Side-chain replacements in a minibinder against acyl carrier protein

The target is acyl carrier protein from Paracoccaceae: MPEVEHTLRNLTAKILSVESDRISREASFAEGLGIDSLDSVELQMAYEEAFEIEITDSDAGRLVTFGQAVDHVRSLLAAQGPSSPEGEERTAA

The starting minibinder is: SNESKLEQIPKIIEEYEVFKKLAASEDKEAKREALRILRKIREELKSFTPEEKEVVLKLLEILFQ

A model of the two together, with the target as the first chain:
């Protein structure tokens, strides 16, 4: 859990050339961190590479804040589960 | 210099084209190379003013939809 957020914060700080303490969970990529279209592509690919995941363009468009990106990556990793049956990660209601 | 920046823009366009091709590959090594190219483009754009950078980014959007 802390490893995902820490890794994403470091990647984001490096790519955007900002101090990592500016990257709170509430920081918006566009308004708070000032990313442009090239930044967003680079961040998406760096996140995918770091965790060997795929973030769809549709989902990437919904990730407004850093915290949303962290939560999305965690969700994708949970769905991959090392021993979990694929497609049945949800618990029964 | 002005001429140096005029030469940089076509180079950045070529690099971005290579980036797009590699980023679309499912090959892990190709995606790593795509990231290296994208970072190189980012470093090259640091010497540009904010106005010049905006023009280059808009041009890339137009050329590569």

All structures and binding effects here are model predictions and may differ from what experiments would show.

Following Y16F, the binder–target complex shows essentially unchanged predicted binding. Y16, in the binder's first helix, lies against target L38, and phenylalanine does the same. The aromatic ring appears to supply this contact without help from the hydroxyl. The starting design remains the running best.

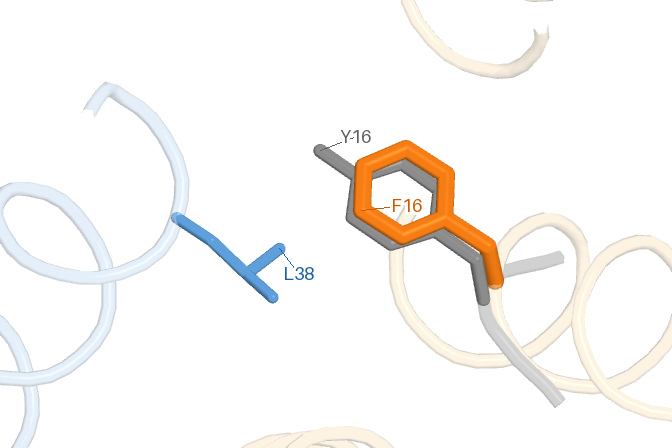
Y16F is shown beside target L38, with the old side chain in gray, the new one in orange and target residues in blue. These views use one predicted model apiece and draw its polar contacts as dashes; only those that persist from model to model count as bonds in the text.

In the L38R mutant, the binder's predicted hold on the target is weaker. Binder L38, in the second helix, rests on the target's L38, V41 and E42. With arginine there, no reliable bound arrangement emerges. The nearby glutamate might seem a good partner, but the site is largely nonpolar and probably accommodates a long, charged side chain poorly. Leucine stays.

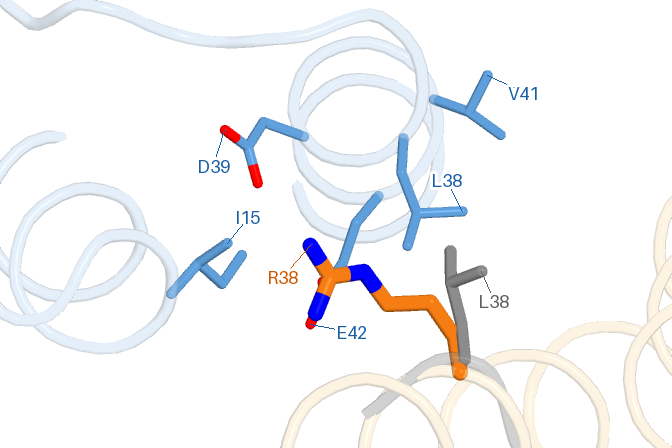
L38R is laid onto the earlier design's pose, with target I15, L38, D39, V41 and E42.

Swap in R42Y and the design is predicted to be a weaker binder. R42, one turn further along the second helix, forms a salt bridge with target D39, lies against I15 and hydrogen-bonds to the I15 backbone. The tyrosine mutant cannot be placed on the target with confidence. A neutral ring cannot reproduce the charge pairing, which is a likely cause, and arginine is retained.

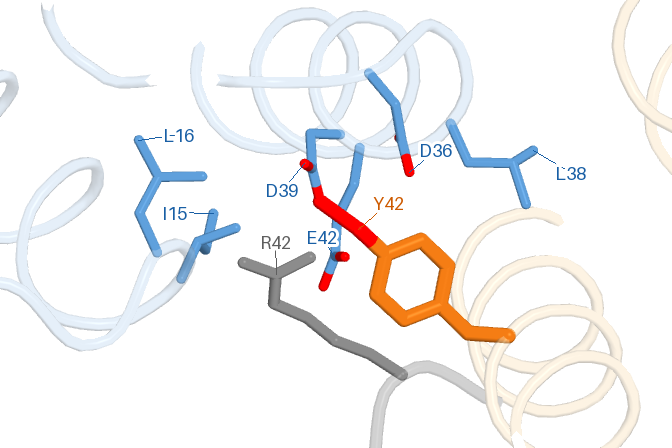
R42Y is shown with target I15, L16, D36, L38, D39 and E42.

The thing to know about L35Y is that it weakens the modelled interaction with the target. Binder L35, also in the second helix, sits against target M45, A46 and E49. Tyrosine leaves the binding geometry uncertain, perhaps because its larger, rigid ring does not fit where leucine meets the target helix. The replacement is dropped.

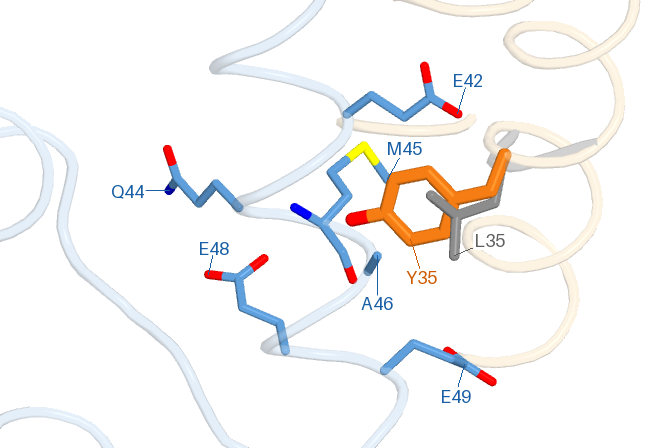
L35Y is laid onto the earlier design's pose, with target E42, Q44, M45, A46, E48 and E49.

Following F19M, the target is expected to be bound better than by the running best. F19, in the first helix, covers target V41 and M45, whereas methionine touches only V41. Elsewhere, binder A34 meets M45, and binder K20 and K31 form salt bridges with target D57 and E48. Binder L35 loses target A46, and R42 leaves target I15. A flexible side chain may let the helices settle more favorably than the ring does. This mutant becomes the running best.

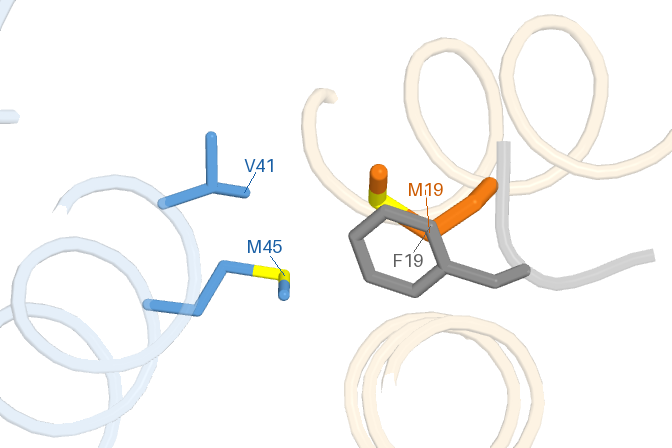
F19M is shown with target V41 and M45.

Following R32I and L57Y together, the complex shows impaired predicted binding. Position 32, in the second helix, only grazes target E49 with either side chain. In the third helix, L57 lies on target D36 and L38; tyrosine keeps these contacts, reaches S37 and hydrogen-bonds to D36. Binder R42 regains the target's I15 backbone, but M19 loses V41, and the K20 and K31 salt bridges disappear. These losses may outweigh the gains, though this mutant cannot separate the two replacements. Neither is kept.

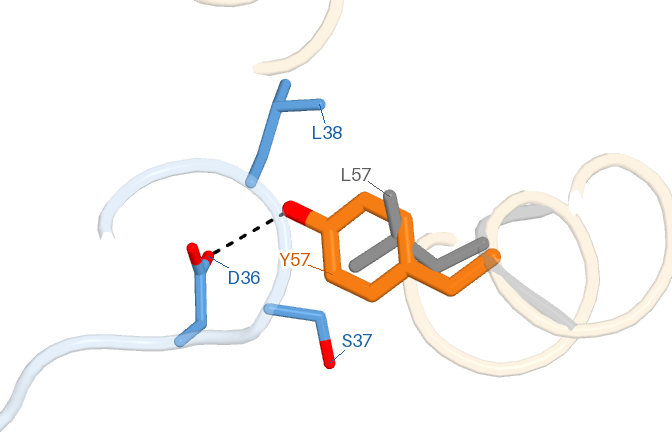
L57Y is shown with target D36, S37 and L38, with the old binder laid onto the new pose.

In the mutant combining L38R and R42S, the computed hold on the target is far weaker, and no dependable pose is found. In the running best, binder L38 contacts target L38, V41 and E42, while R42 lies on target L38 and pairs with D39 and E42. The replacements put a charge into the nonpolar contact and remove one from beside the acids. L38R is already unfavorable alone in the starting design, and serine plausibly adds to the damage. Both are discarded.

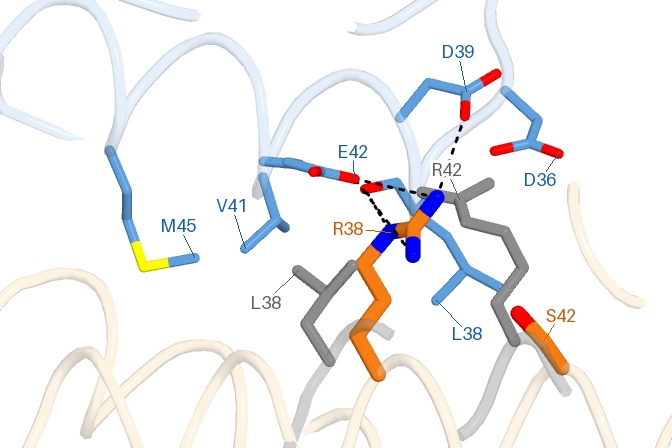
L38R and R42S are shown with target D36, L38, D39, V41, E42 and M45.

Swap in A23G and the result is a weaker binder by prediction. The methyl group of A23, in the first helix, rests on target M45, which glycine scarcely reaches. Binder A34 also loses M45, and K20 loses its salt bridge to target D57. The methyl seems to provide useful packing, and glycine may loosen the helix as well. Alanine stays.

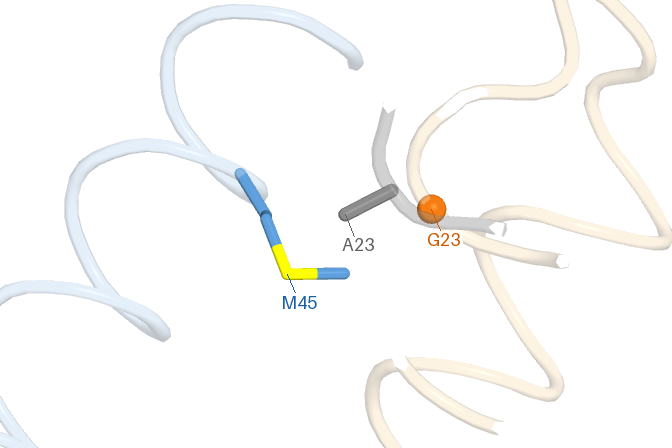
A23G is shown with target M45.

The thing to know about Q65K is that it leaves the predicted interaction about where it was. This is the binder's last residue, beyond the third helix, and neither glutamine nor lysine makes a lasting contact with the target. The added charge has no steady partner there, and the running best is unchanged.

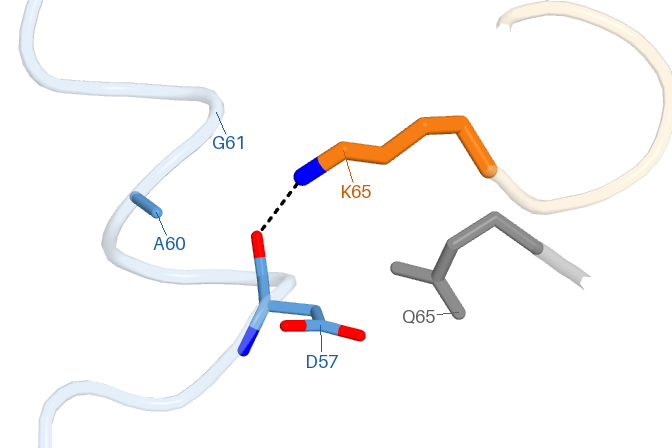
Q65K is shown with target D57, A60 and G61.

Following K53M, the target is predicted to be bound far better than by the running best. K53, in the third helix, pairs with target D36 in the starting design, but it has no persistent target contact in the running best, and neither does methionine. The contacts therefore do not explain this large gain, although an effect on the binder's own packing is possible. K53M is carried forward alongside F19M.

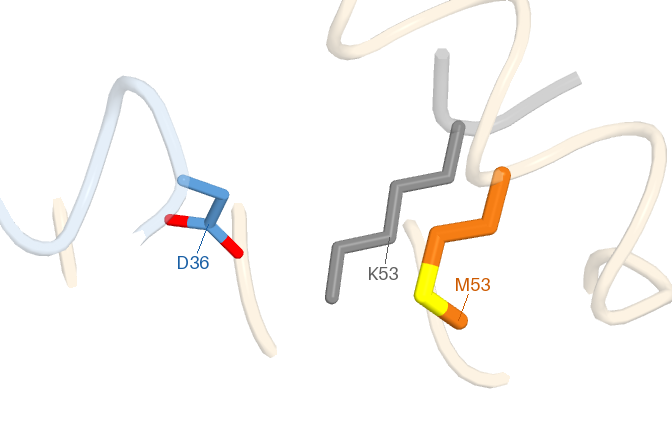
K53M is shown with target D36.

Following A23V, the modelled complex shows impaired binding. Valine touches target M45 just as alanine does, so the branched side chain gains no new partner. It may crowd the methionine, and it is also less suited to a helix. Since glycine fares worse too, alanine appears well matched to the position and is retained.

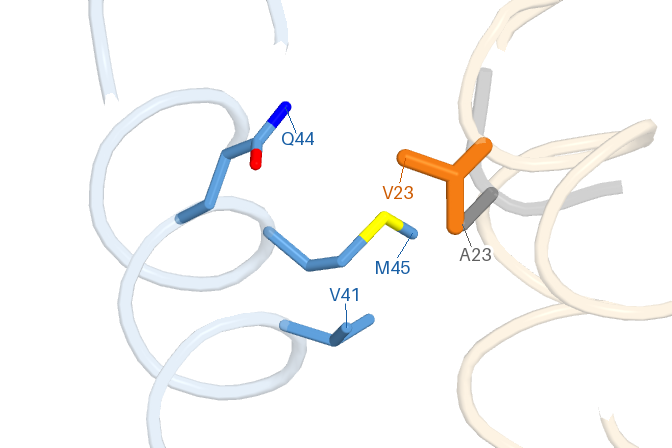
A23V is shown with target V41, Q44 and M45.

In the mutant carrying M19V and L45F, the expected hold on the target is much weaker. Binder M19 now contacts target L38 and V41, while binder L45, in the second helix, only brushes target L38. The mutant has no well-defined bound position. Valine may be too short to reach the nonpolar patch, or phenylalanine too bulky for its surroundings, and either or both could be responsible. The pair is set aside.

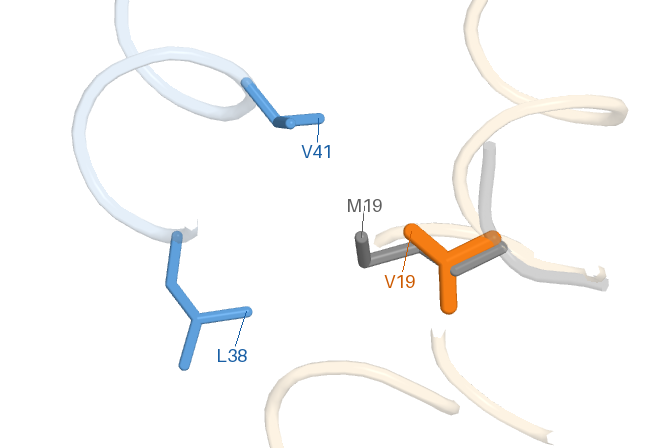
M19V is laid onto the earlier design's pose, with target L38 and V41.

Swap in R42K and the design ends up a stronger predicted binder. Arginine at this stage pairs with target D36 and D39; lysine pairs with D39 and E42, and both lie against target L38. The pose shifts, and binder R39 gains a salt bridge to target E42. Binder E26 moves away from the like-charged target E54, while the A23 contact with M45 and the K31 bridge to E48 are lost. Keeping the positive charge while easing a repulsion may account for the gain. R42K joins the running best.

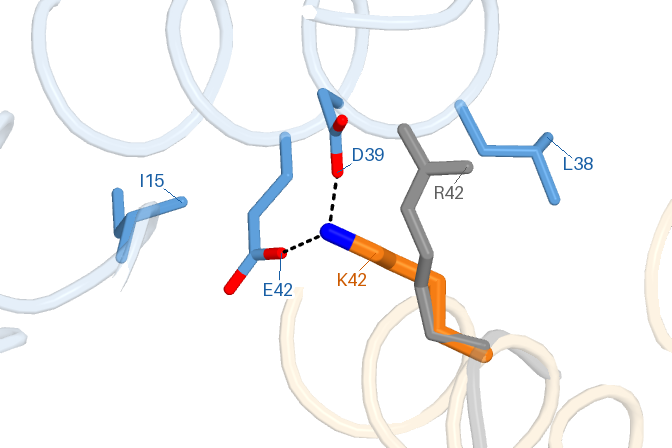
R42K is shown with target I15, L38, D39 and E42, with the old binder laid onto the new pose.

The thing to know about A30D with A34G is that the pair strengthens the computed interaction. Both lie in the second helix. Position 30 has no stable target contact before or after, and position 34 only skims target M45 in either form. Binder A23, however, regains its contact with M45. Removing the methyl at 34 might let that methionine settle against the first helix, but neither replacement is tested alone. Both are carried forward.

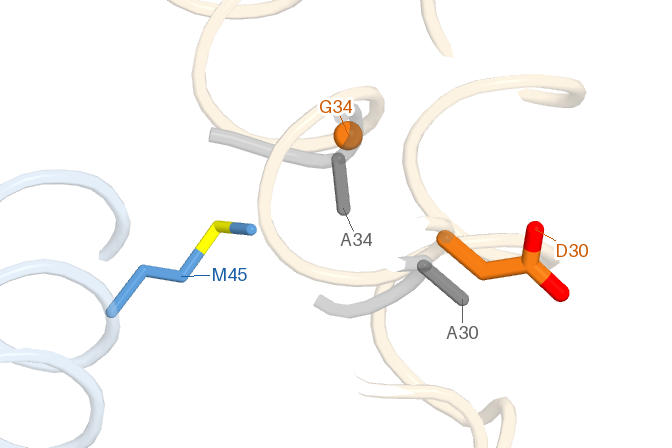
A34G and A30D are shown with target M45.

Following L38V, the target is expected to be bound about as well as by the running best. Valine keeps the leucine's contacts with target V41 and E42, while binder M19 picks up target V41 and binder I41 picks up target L38. A smaller nonpolar side chain thus seems tolerable where arginine is not, perhaps because its neighbors take up the slack. With no clear advantage to valine, leucine stays.

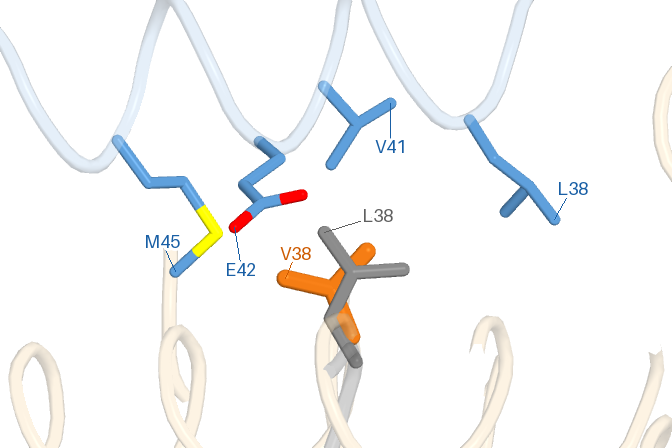
L38V is shown with target L38, V41, E42 and M45.

Following E14D and L35R, the complex shows poorer predicted binding. Position 14, in the first helix, makes no regular target contact with either acid. Arginine at 35 keeps target M45, exchanges E42 for A46 and forms a salt bridge with E49, while binder M19 gains target V41. The added contacts bring no net benefit. Placing a charge beside M45 may be costly, or aspartate may weaken the first helix; the two effects are not separated. Neither replacement is adopted.

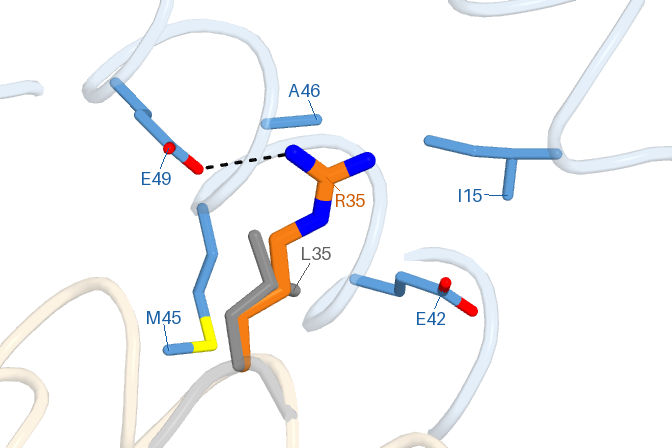
L35R is shown with target I15, E42, M45, A46 and E49.

In the K42V mutant, the predicted hold on the target is far weaker, and the binder finds no convincing placement. Lysine lays its hydrocarbon stem on target L38 and offers its charged tip to D39 and E42. Valine has neither the reach nor the charge. Together with the tyrosine and serine mutants, this suggests that position 42 needs a long, basic side chain, and lysine is kept.

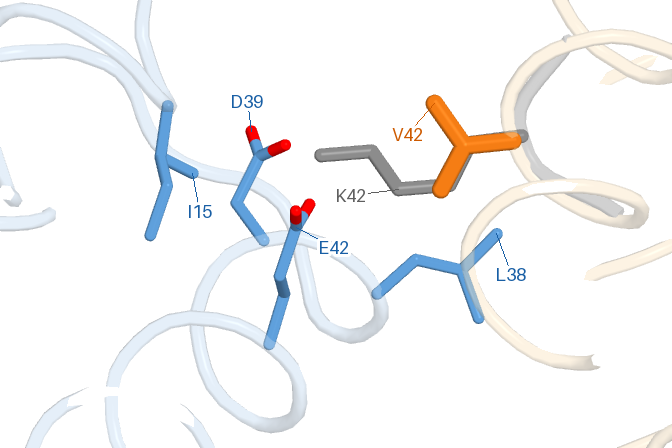
K42V is laid onto the earlier design's pose, with target I15, L38, D39 and E42.

Swap in L57Y, this time alone, and the design is modelled as a weaker binder. Tyrosine preserves the leucine's contacts with target D36 and L38 and again hydrogen-bonds to D36, so the contacts offer no evident reason for the decline. The bond may not repay the cost of stripping water from the aspartate or fitting a larger ring. L57Y could therefore also contribute to the earlier decline with R32I. Leucine remains.

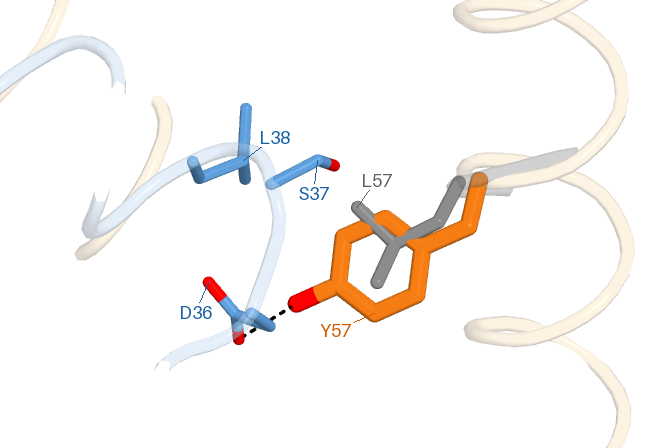
L57Y is shown with target D36, S37 and L38.

The thing to know about A23L with K28S is that the combination greatly weakens the predicted interaction. Leucine at 23 still touches target M45, but serine at 28, in the second helix, gives up the lysine's salt bridge to target E52. Binder R32 also loses its bridge to target E49, and R39 no longer packs against E42. Crowding at 23, as suspected for valine, and the lost charge pairing may both matter. Neither replacement is kept.

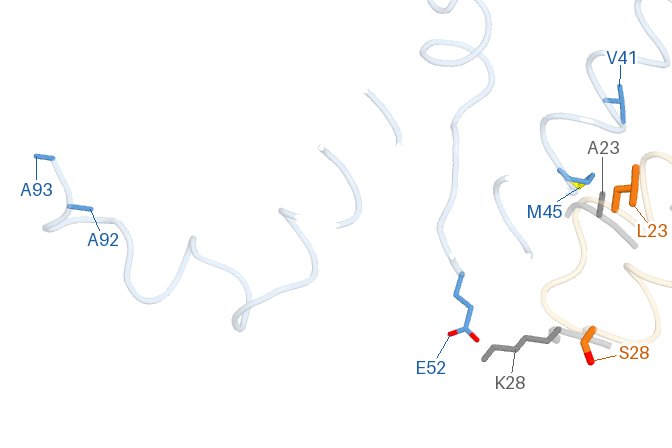
A23L and K28S are shown with target V41, M45, E52, A92 and A93.

The best design overall carries F19M, A30D, A34G, R42K and K53M. It is predicted to bind far better than the starting design, with a confidently modelled interface. Its sequence is: SNESKLEQIPKIIEEYEVMKKLAASEDKEDKREGLRILRKIKEELKSFTPEEMEVVLKLLEILFQ

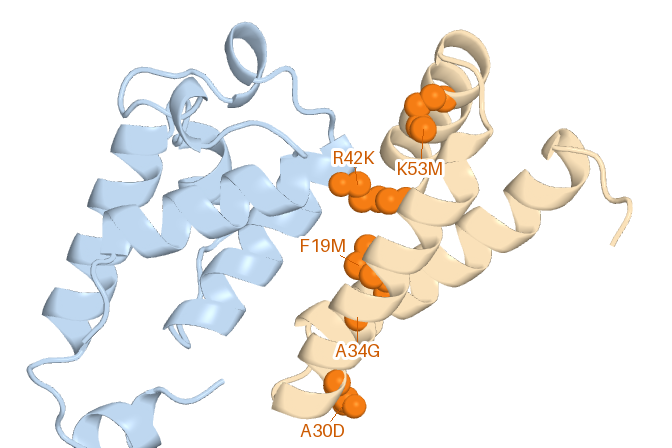
The final complex is shown with the target in pale blue, the binder in pale orange and the side chains that differ from the start as orange spheres.

The predictions favor a binder that covers the target's nonpolar L38, V41 and M45 with side chains of fitting size. Binder Y16 and L57 meet target L38, binder L38 meets V41, and M19, A23 and L35 gather around M45. The preferred residues are tyrosine or phenylalanine at 16, methionine at 19, alanine at 23, leucine at 35 and 57, and leucine or valine at 38. Methionine at 53 and the pairing of D30 with G34 are also favored, although they make little or no direct contact.

Around this patch, the predictions favor positive charges facing the target's acids: binder K42 with D39 and E42, R39 with E42, R32 with E49 and K28 with E52. The evidence is clearest at 42, where lysine does best and every mutant lacking a basic residue does worse. The replacements to avoid on these predictions are arginine at 38, tyrosine at 35 or 57, and either shrinking or enlarging the alanine at 23. An extra hydrogen bond or salt bridge is not, by itself, a sign of better predicted binding.